Engineer: A lysine sits amid the loops of our target site, on a 3D domain-containing protein from Bacillus. The binder is a nanobody.

The target sequence is: MKTGWFHENDQWYYLDANNGGAMVTGWNRTDGKMNYFKDNGQWINTRELTVTATAYTNDPAENGYKPGQHVYTKMGDDLTANPNLKVIAVDPSVIPLGSKVYVEGYGIAEARDTGGAIKGNKIDVFISSKQESSNWGRQTVKIYVLPKN

The starting nanobody is: QVQLVESGGGLVQAGGSLRLSCAASGRTSSLEAVGWYRQAPGKQRELVAAILRYGATVYGDFVKGRFTISRGNAKNTVYLQMNSLSVEDTAVYYCAAQLPSDSPLFILGPDDMDYWGQGTQVTVSS

Computed backbone of the complex, before any changes:
Amino acid sequence: MKTGWFHENDQWYYLDANNGGAMVTGWNRTDGKMNYFKDNGQWINTRELTVTATAYTNDPAENGYKPGQHVYTKMGDDLTANPNLKVIAVDPSVIPLGSKVYVEGYGIAEARDTGGAIKGNKIDVFISSKQESSNWGRQTVKIYVLPKN
Amino acid sequence: QVQLVESGGGLVQAGGSLRLSCAASGRTSSLEAVGWYRQAPGKQRELVAAILRYGATVYGDFVKGRFTISRGNAKNTVYLQMNSLSVEDTAVYYCAAQLPSDSPLFILGPDDMDYWGQGTQVTVSS
Repeated sequence: MKTGWFHENDQWYYLDANNGGAMVTGWNRTDGKMNYFKDNGQWINTRELTVTATAYTNDPAENGYKPGQHVYTKMGDDLTANPNLKVIAVDPSVIPLGSKVYVEGYGIAEARDTGGAIKGNKIDVFISSKQESSNWGRQTVKIYVLPKN
Repeated sequence: QVQLVESGGGLVQAGGSLRLSCAASGRTSSLEAVGWYRQAPGKQRELVAAILRYGATVYGDFVKGRFTISRGNAKNTVYLQMNSLSVEDTAVYYCAAQLPSDSPLFILGPDDMDYWGQGTQVTVSS
């Protein structure tokens, strides 16, 4: 029974020894890093970055906006109506808008926003809870970026 | 400085359509959003539709798929195609634009727009 990495037809796959050799799909921590596998099992090489990550919220009281106002990402997501969205603000010259990502400590997300202070190897993670946003603070984390294709 | 000029307003029967145009001039390349707002007599000004710098569109809840915002090929003109109009759509329609802000959050309320046109009247008869 095959387990671990295998190479076939110029593509890499991973068989999980802890799951009967089942083929891995989706985001999976393999060999100490976060990897991505298509639905057909094909491994996609991700770009690893180390970034400074802060958090932002849609709470009007914290940001000085009036109650009832809707907050949007720069790509048009309504964060007020969808407070559980997993989105990040990025520097688009470093992480293209629309990129699917895994952020250590935050999880699976999409780069859908920008900010004036978010440049270079810096991101801002959206957390609707004011307390959880404050607990996130400012930290250095790894982010794994899927290529846009 | 940005100048906004609306056109295309007028009288239309219920169920009909109108296409509004907003011609923008000046330093338009840095705008974060261009949108349409409306104000009926005695009511607050409200978002109809906006088109954002990166191409996304946002619509007010009352639009319900009836209106479409788009940009012209030269990107200096923003259109609002209004279909299935009803008397409740009677209002002055304003073009507005927002500059980028240092604020970490992106809000499309009337108080958050930096430039306004003069408005164009839309009147829907029953």

Analyst: That lysine is target K74, touched by all three binder CDR loops. Numbering is sequential along each chain, with no antibody scheme. All structures and binding changes here are computed predictions, not measurements.

Engineer: Binder I107, in CDR3, rests against target Y65, Q69 and V71. Would the I107L mutant outcompete the starting design?

Analyst: Yes, it is predicted to, and it becomes the current lead. Leucine keeps those partners, and binder D102 gains a backbone hydrogen bond with target A117. Moving the side chain's branch may let the loop settle better.

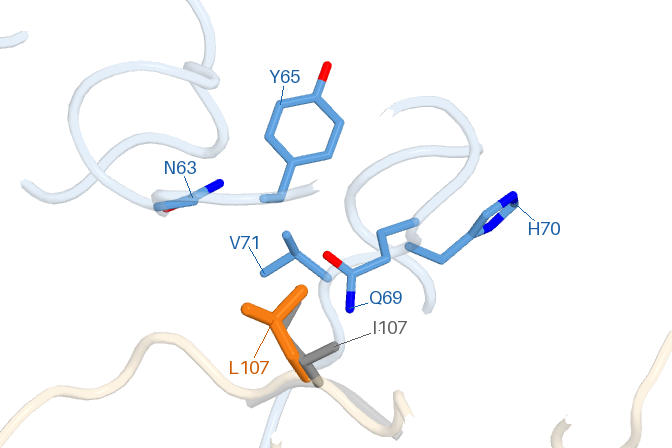
I107L beside target N63, Y65, Q69, H70 and V71, with the old side chain gray, the new one orange and target residues blue. Throughout, dashed lines are the polar contacts of just the one model drawn; the description keeps to bonds found in a majority of the models.

Engineer: Y54, in CDR2, lies against target K74 and L97. Would you expect Y54G to destabilise the complex?

Analyst: Yes, the prediction is a large destabilisation. Glycine makes no lasting contact, and binder S101, D102 and P104 lose backbone hydrogen bonds to the target. The ring probably helps seat CDR3 too.

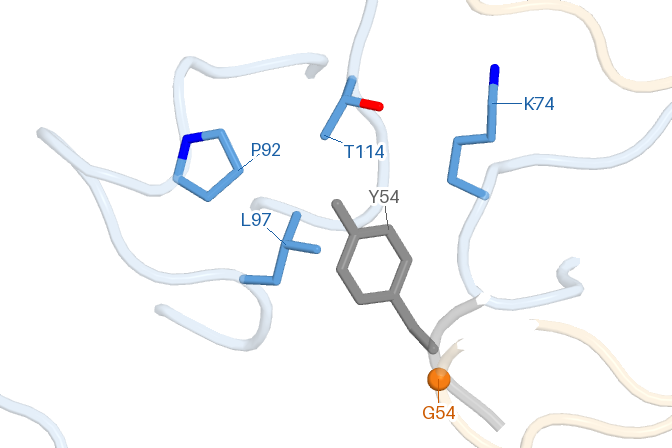
Y54G near target K74, P92, L97 and T114.

Engineer: I only have budget for mutants that improve binding. A56, in CDR2, grazes target M75 and G76. Does A56P qualify?

Analyst: It doesn't; predicted binding goes down. Proline sits against target M75 and some packing appears elsewhere, but binder S101 and D102 lose their backbone bonds to target G116 and A117. Its rigidity may shift the binder.

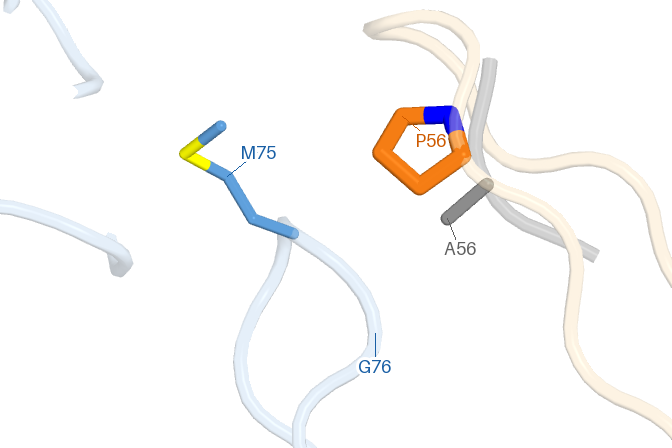
A56P beside target M75 and G76.

Engineer: E32, in CDR1, leans on target K74, and S101, in CDR3, bonds backbone to backbone with target G116. True or false: E32D/S101I binds less tightly than the current lead.

Analyst: True, as modelled. Both new residues only brush K74, and binder S101's backbone bond goes, along with others from D102 and P104. Aspartate's shorter reach or isoleucine's bulk could be responsible.

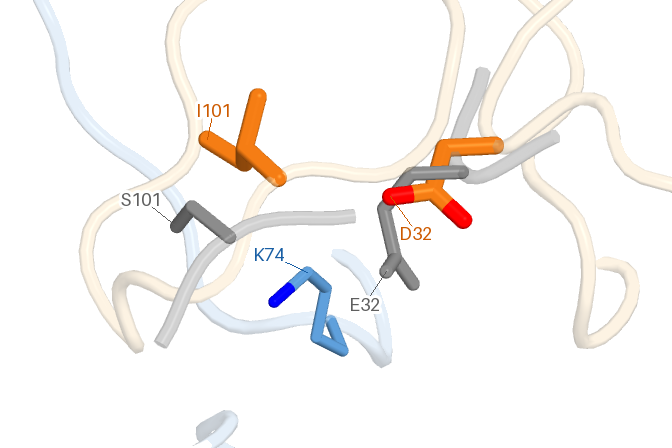
E32D/S101I with target K74.

Engineer: L105, in CDR3, nestles among target Y56, N63 and V71. Would L105K outcompete the current lead?

Analyst: No, it is expected to lose badly. No reliable binding arrangement emerges, probably because burying a charge against that tyrosine and valine is costly.

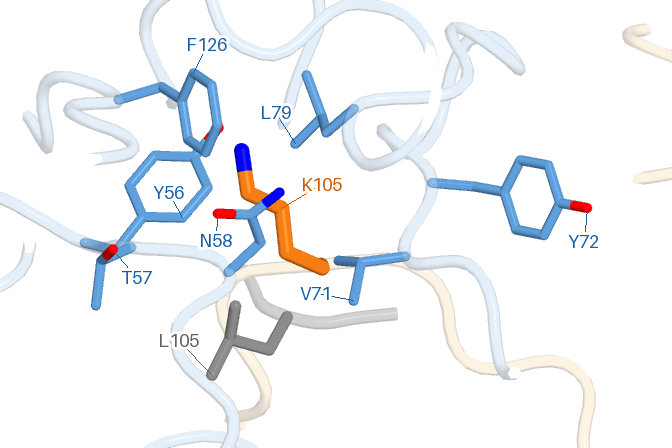
L105K laid onto the current lead's pose, near target Y56, T57, N58 and V71.

Engineer: S29, in CDR1, has no regular target partner, while V58, in CDR2, touches target Y72. Would you expect S29D/V58I to destabilise the complex?

Analyst: No, the complex is predicted to be stabilised, so both edits join I107L in the current lead. D29 still has no partner, and I58 stays on Y72. The larger side chain may fit more snugly, but the contacts don't explain the gain or separate the edits.

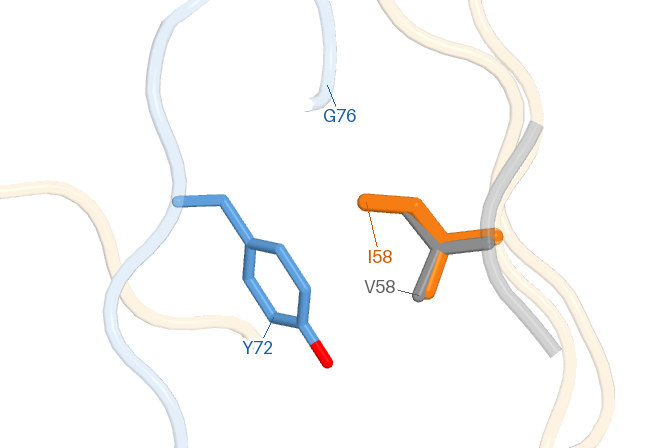
V58I beside target Y72 and G76.

Engineer: Binder D102 makes backbone bonds with target G116 and A117, and L105 touches target N63 and V71. Does D102E/L105K qualify for my budget?

Analyst: It doesn't; computed binding falls steeply, and the binder can't be placed with confidence. L105K did that alone, so this says little about D102E.

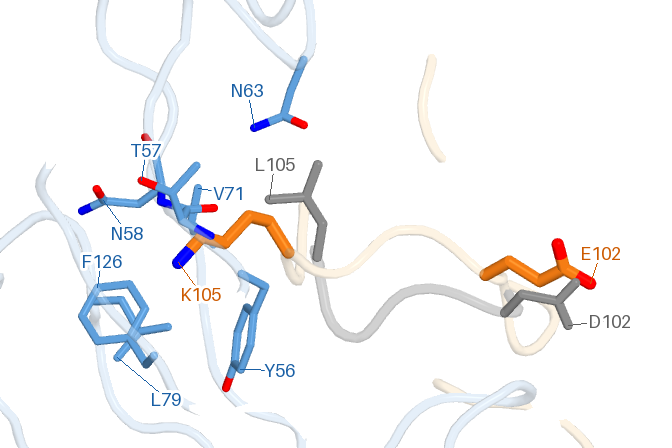
D102E/L105K laid onto the current lead's pose, near target Y56, N58, N63 and V71.

Engineer: Take that same leucine against target N63 and V71. True or false: L105D binds less tightly than the current lead.

Analyst: True, far less tightly in the prediction, with no dependable pose. Both charges fare badly, which suggests this spot needs a nonpolar side chain.

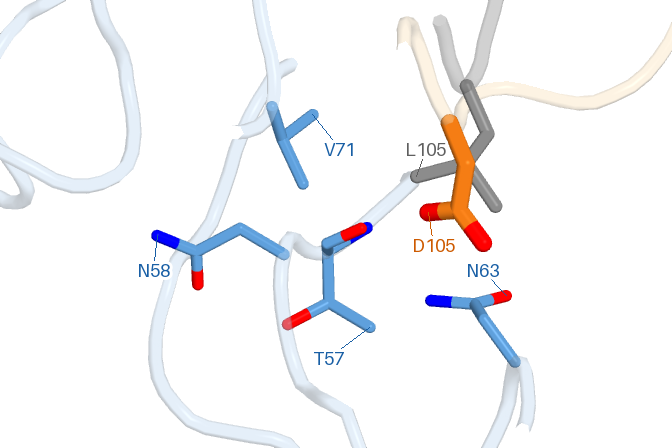
L105D laid onto the current lead's pose, near target T57, N58, N63 and V71.

Engineer: Binder Y54 contacts target K74, L97 and T114. P104, in CDR3, meets target Y56, A89 and D124, and its backbone bonds to K74. Would Y54F/P104K outcompete the current lead?

Analyst: No, it is predicted to lose by a wide margin. K104 forms a salt bridge with target D124, but F54 no longer touches T114, and binder S101 and D102 lose backbone bonds. Proline may be holding the loop in shape, though the missing tyrosine hydroxyl could also matter.

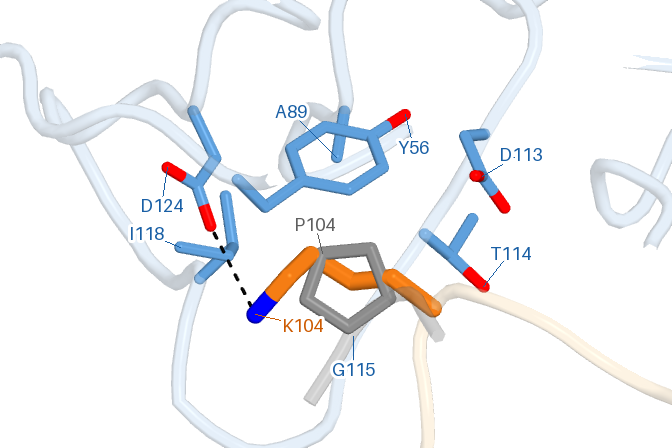
P104K among target Y56, A89, D113, T114 and D124.

Engineer: Binder E32 touches target K74. F106, in CDR3, lies against target Y72 and K74 and pairs with Y72's backbone. Would you expect E32Y/F106Y to destabilise the complex?

Analyst: Yes, the modelled complex is less stable. Y32 hydrogen-bonds to the backbone of target T73 and K74, and Y106 adds a bond to K74, but binder S101 and D102 lose backbone bonds. The new polar contacts may not repay that loss.

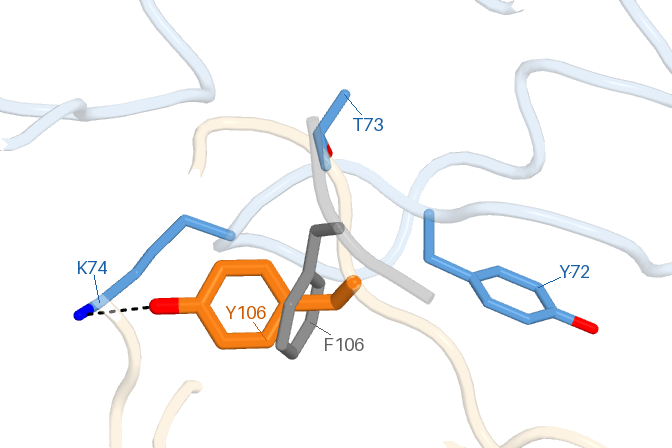
F106Y beside target Y72, T73 and K74.

Engineer: E32S changes only that glutamate resting on target K74. Does it earn a place in my budget?

Analyst: It doesn't; predicted binding drops sharply. Serine has no lasting target contact, and CDR3's contacts rearrange. Glutamate's length and negative charge probably both suit the lysine.

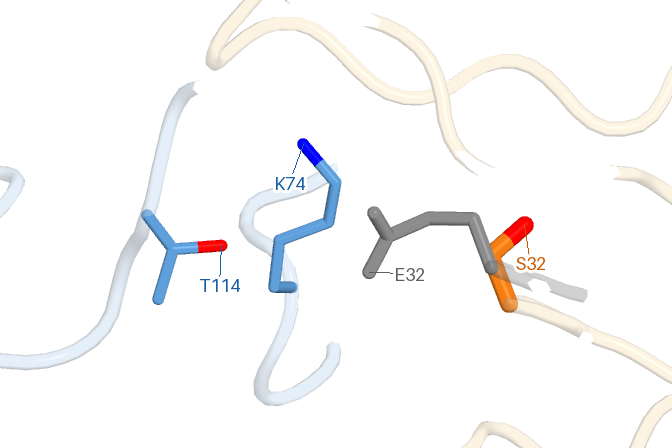
E32S near target K74 and T114.

Engineer: Binder Y54 sits against target K74, L97 and T114, and I58 against target Y72. True or false: Y54H/I58L binds less tightly than the current lead.

Analyst: True, by the prediction. H54 keeps K74 and L97 but not T114, while L58 stays on Y72. The smaller, more polar ring may cover its patch less well, but either edit could contribute.

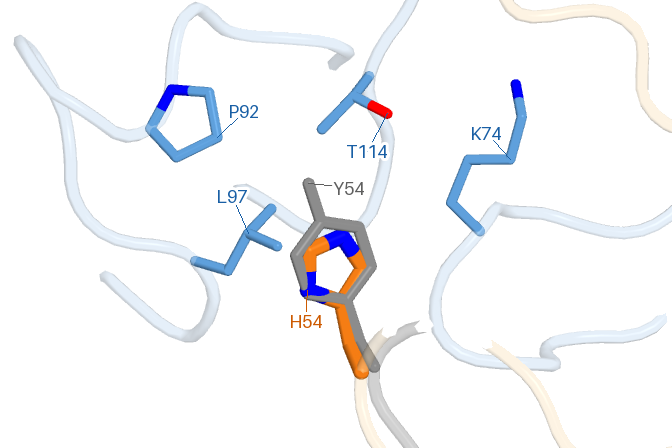
Y54H near target K74, P92, L97 and T114.

Engineer: L52, in CDR2, skims target T73, K74 and G76, and L108, in CDR3, presses on target Y72. Would L52D/L108D outcompete the current lead?

Analyst: No, it is expected to fall far behind, and no trustworthy pose appears. The carboxylates would probably have to shed water while giving up the leucines' packing, though their shares of the loss are unknown.

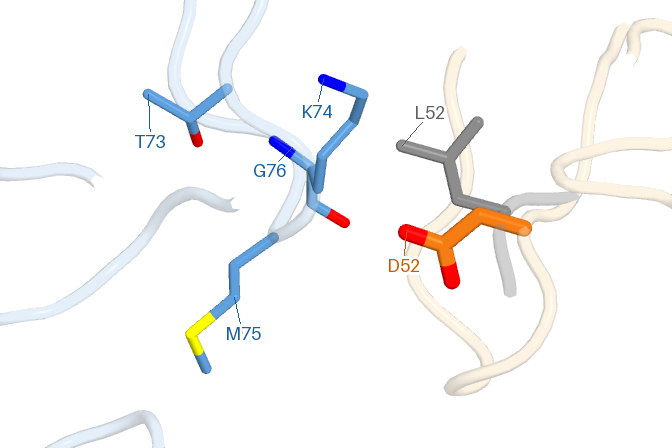
L52D laid onto the current lead's pose, beside target T73, K74, M75 and G76.

Engineer: Binder A56 touches target M75, and D102 pairs with the backbone of target G116 and A117. Would you expect A56D/D102N to destabilise the complex?

Analyst: Yes, severely, according to the prediction, which leaves the binder's placement uncertain. A charge beside methionine is a plausible cause, but this mutant doesn't isolate it.

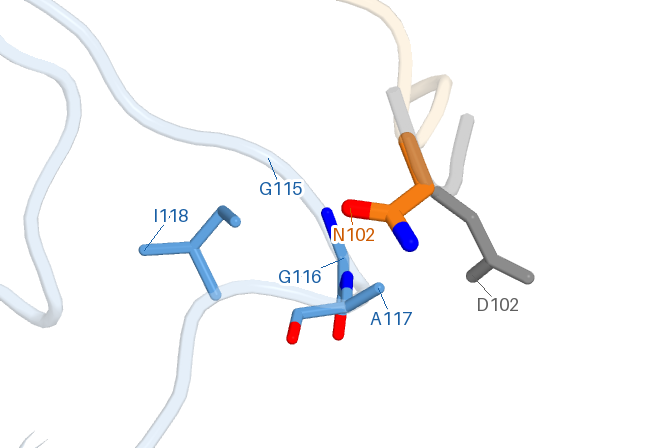
D102N laid onto the current lead's pose, beside target G115, G116, A117 and I118.

Engineer: Binder D102 has those same backbone partners, and F106 lies on target Y72 and K74. Does D102N/F106V qualify for my budget?

Analyst: It qualifies; predicted binding goes up, and it becomes the current lead. N102 holds target G116 but releases A117, and V106 keeps phenylalanine's contacts. Target K74 gains a salt bridge with binder E32 and a bond to S103's backbone, while binder S101 and P104 lose their backbone bonds. The smaller valine may give the lysine room, though neither edit is tested alone. Tolerance of N102 here also points to A56D as the earlier problem.

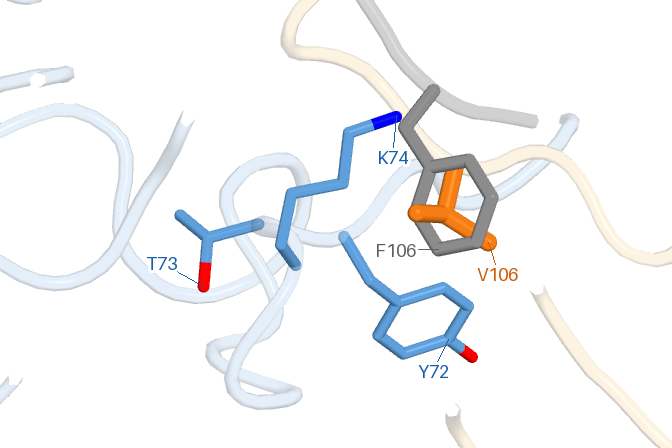
F106V beside target Y72, T73 and K74.

Engineer: Which design ranks highest overall?

Analyst: The S29D/V58I/D102N/F106V/I107L mutant, predicted to bind far better than the start, with a confidently modelled interface.

Its sequence is: QVQLVESGGGLVQAGGSLRLSCAASGRTDSLEAVGWYRQAPGKQRELVAAILRYGATIYGDFVKGRFTISRGNAKNTVYLQMNSLSVEDTAVYYCAAQLPSNSPLVLLGPDDMDYWGQGTQVTVSS

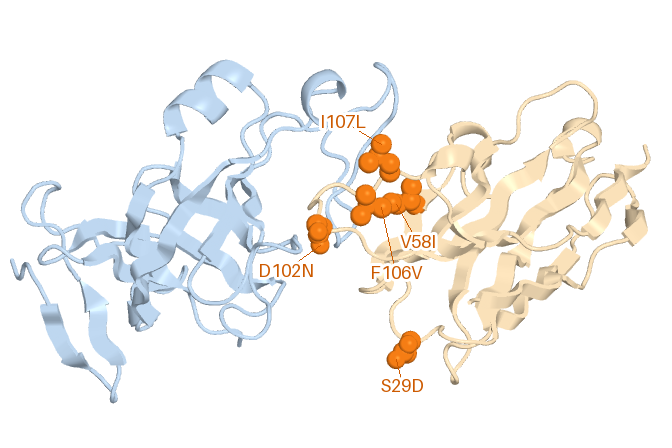
The whole final complex, with the target pale blue, the binder pale orange and side chains that differ from the start as orange spheres.

Engineer: So what does this target want from a binder?

Analyst: The predictions favor surrounding target K74 with a glutamate at binder position 32 and a tyrosine at 54. They also favor nonpolar packing: binder L105 against target Y56, N63 and V71, L107 against target Y65 and V71, and I58, V106 and L108 around target Y72. Backbone bonds from binder 102 to target G116 and from 106 to target Y72 appear to anchor CDR3, with proline kept at 104.

They disfavor a charge at binder 105 and very small residues at 32 or 54. Charges at 52, 56, 104 and 108 are suspect too, though seen only in paired edits. Avoid proline at 56, and judge any added hydrogen bond or salt bridge by what it disturbs elsewhere.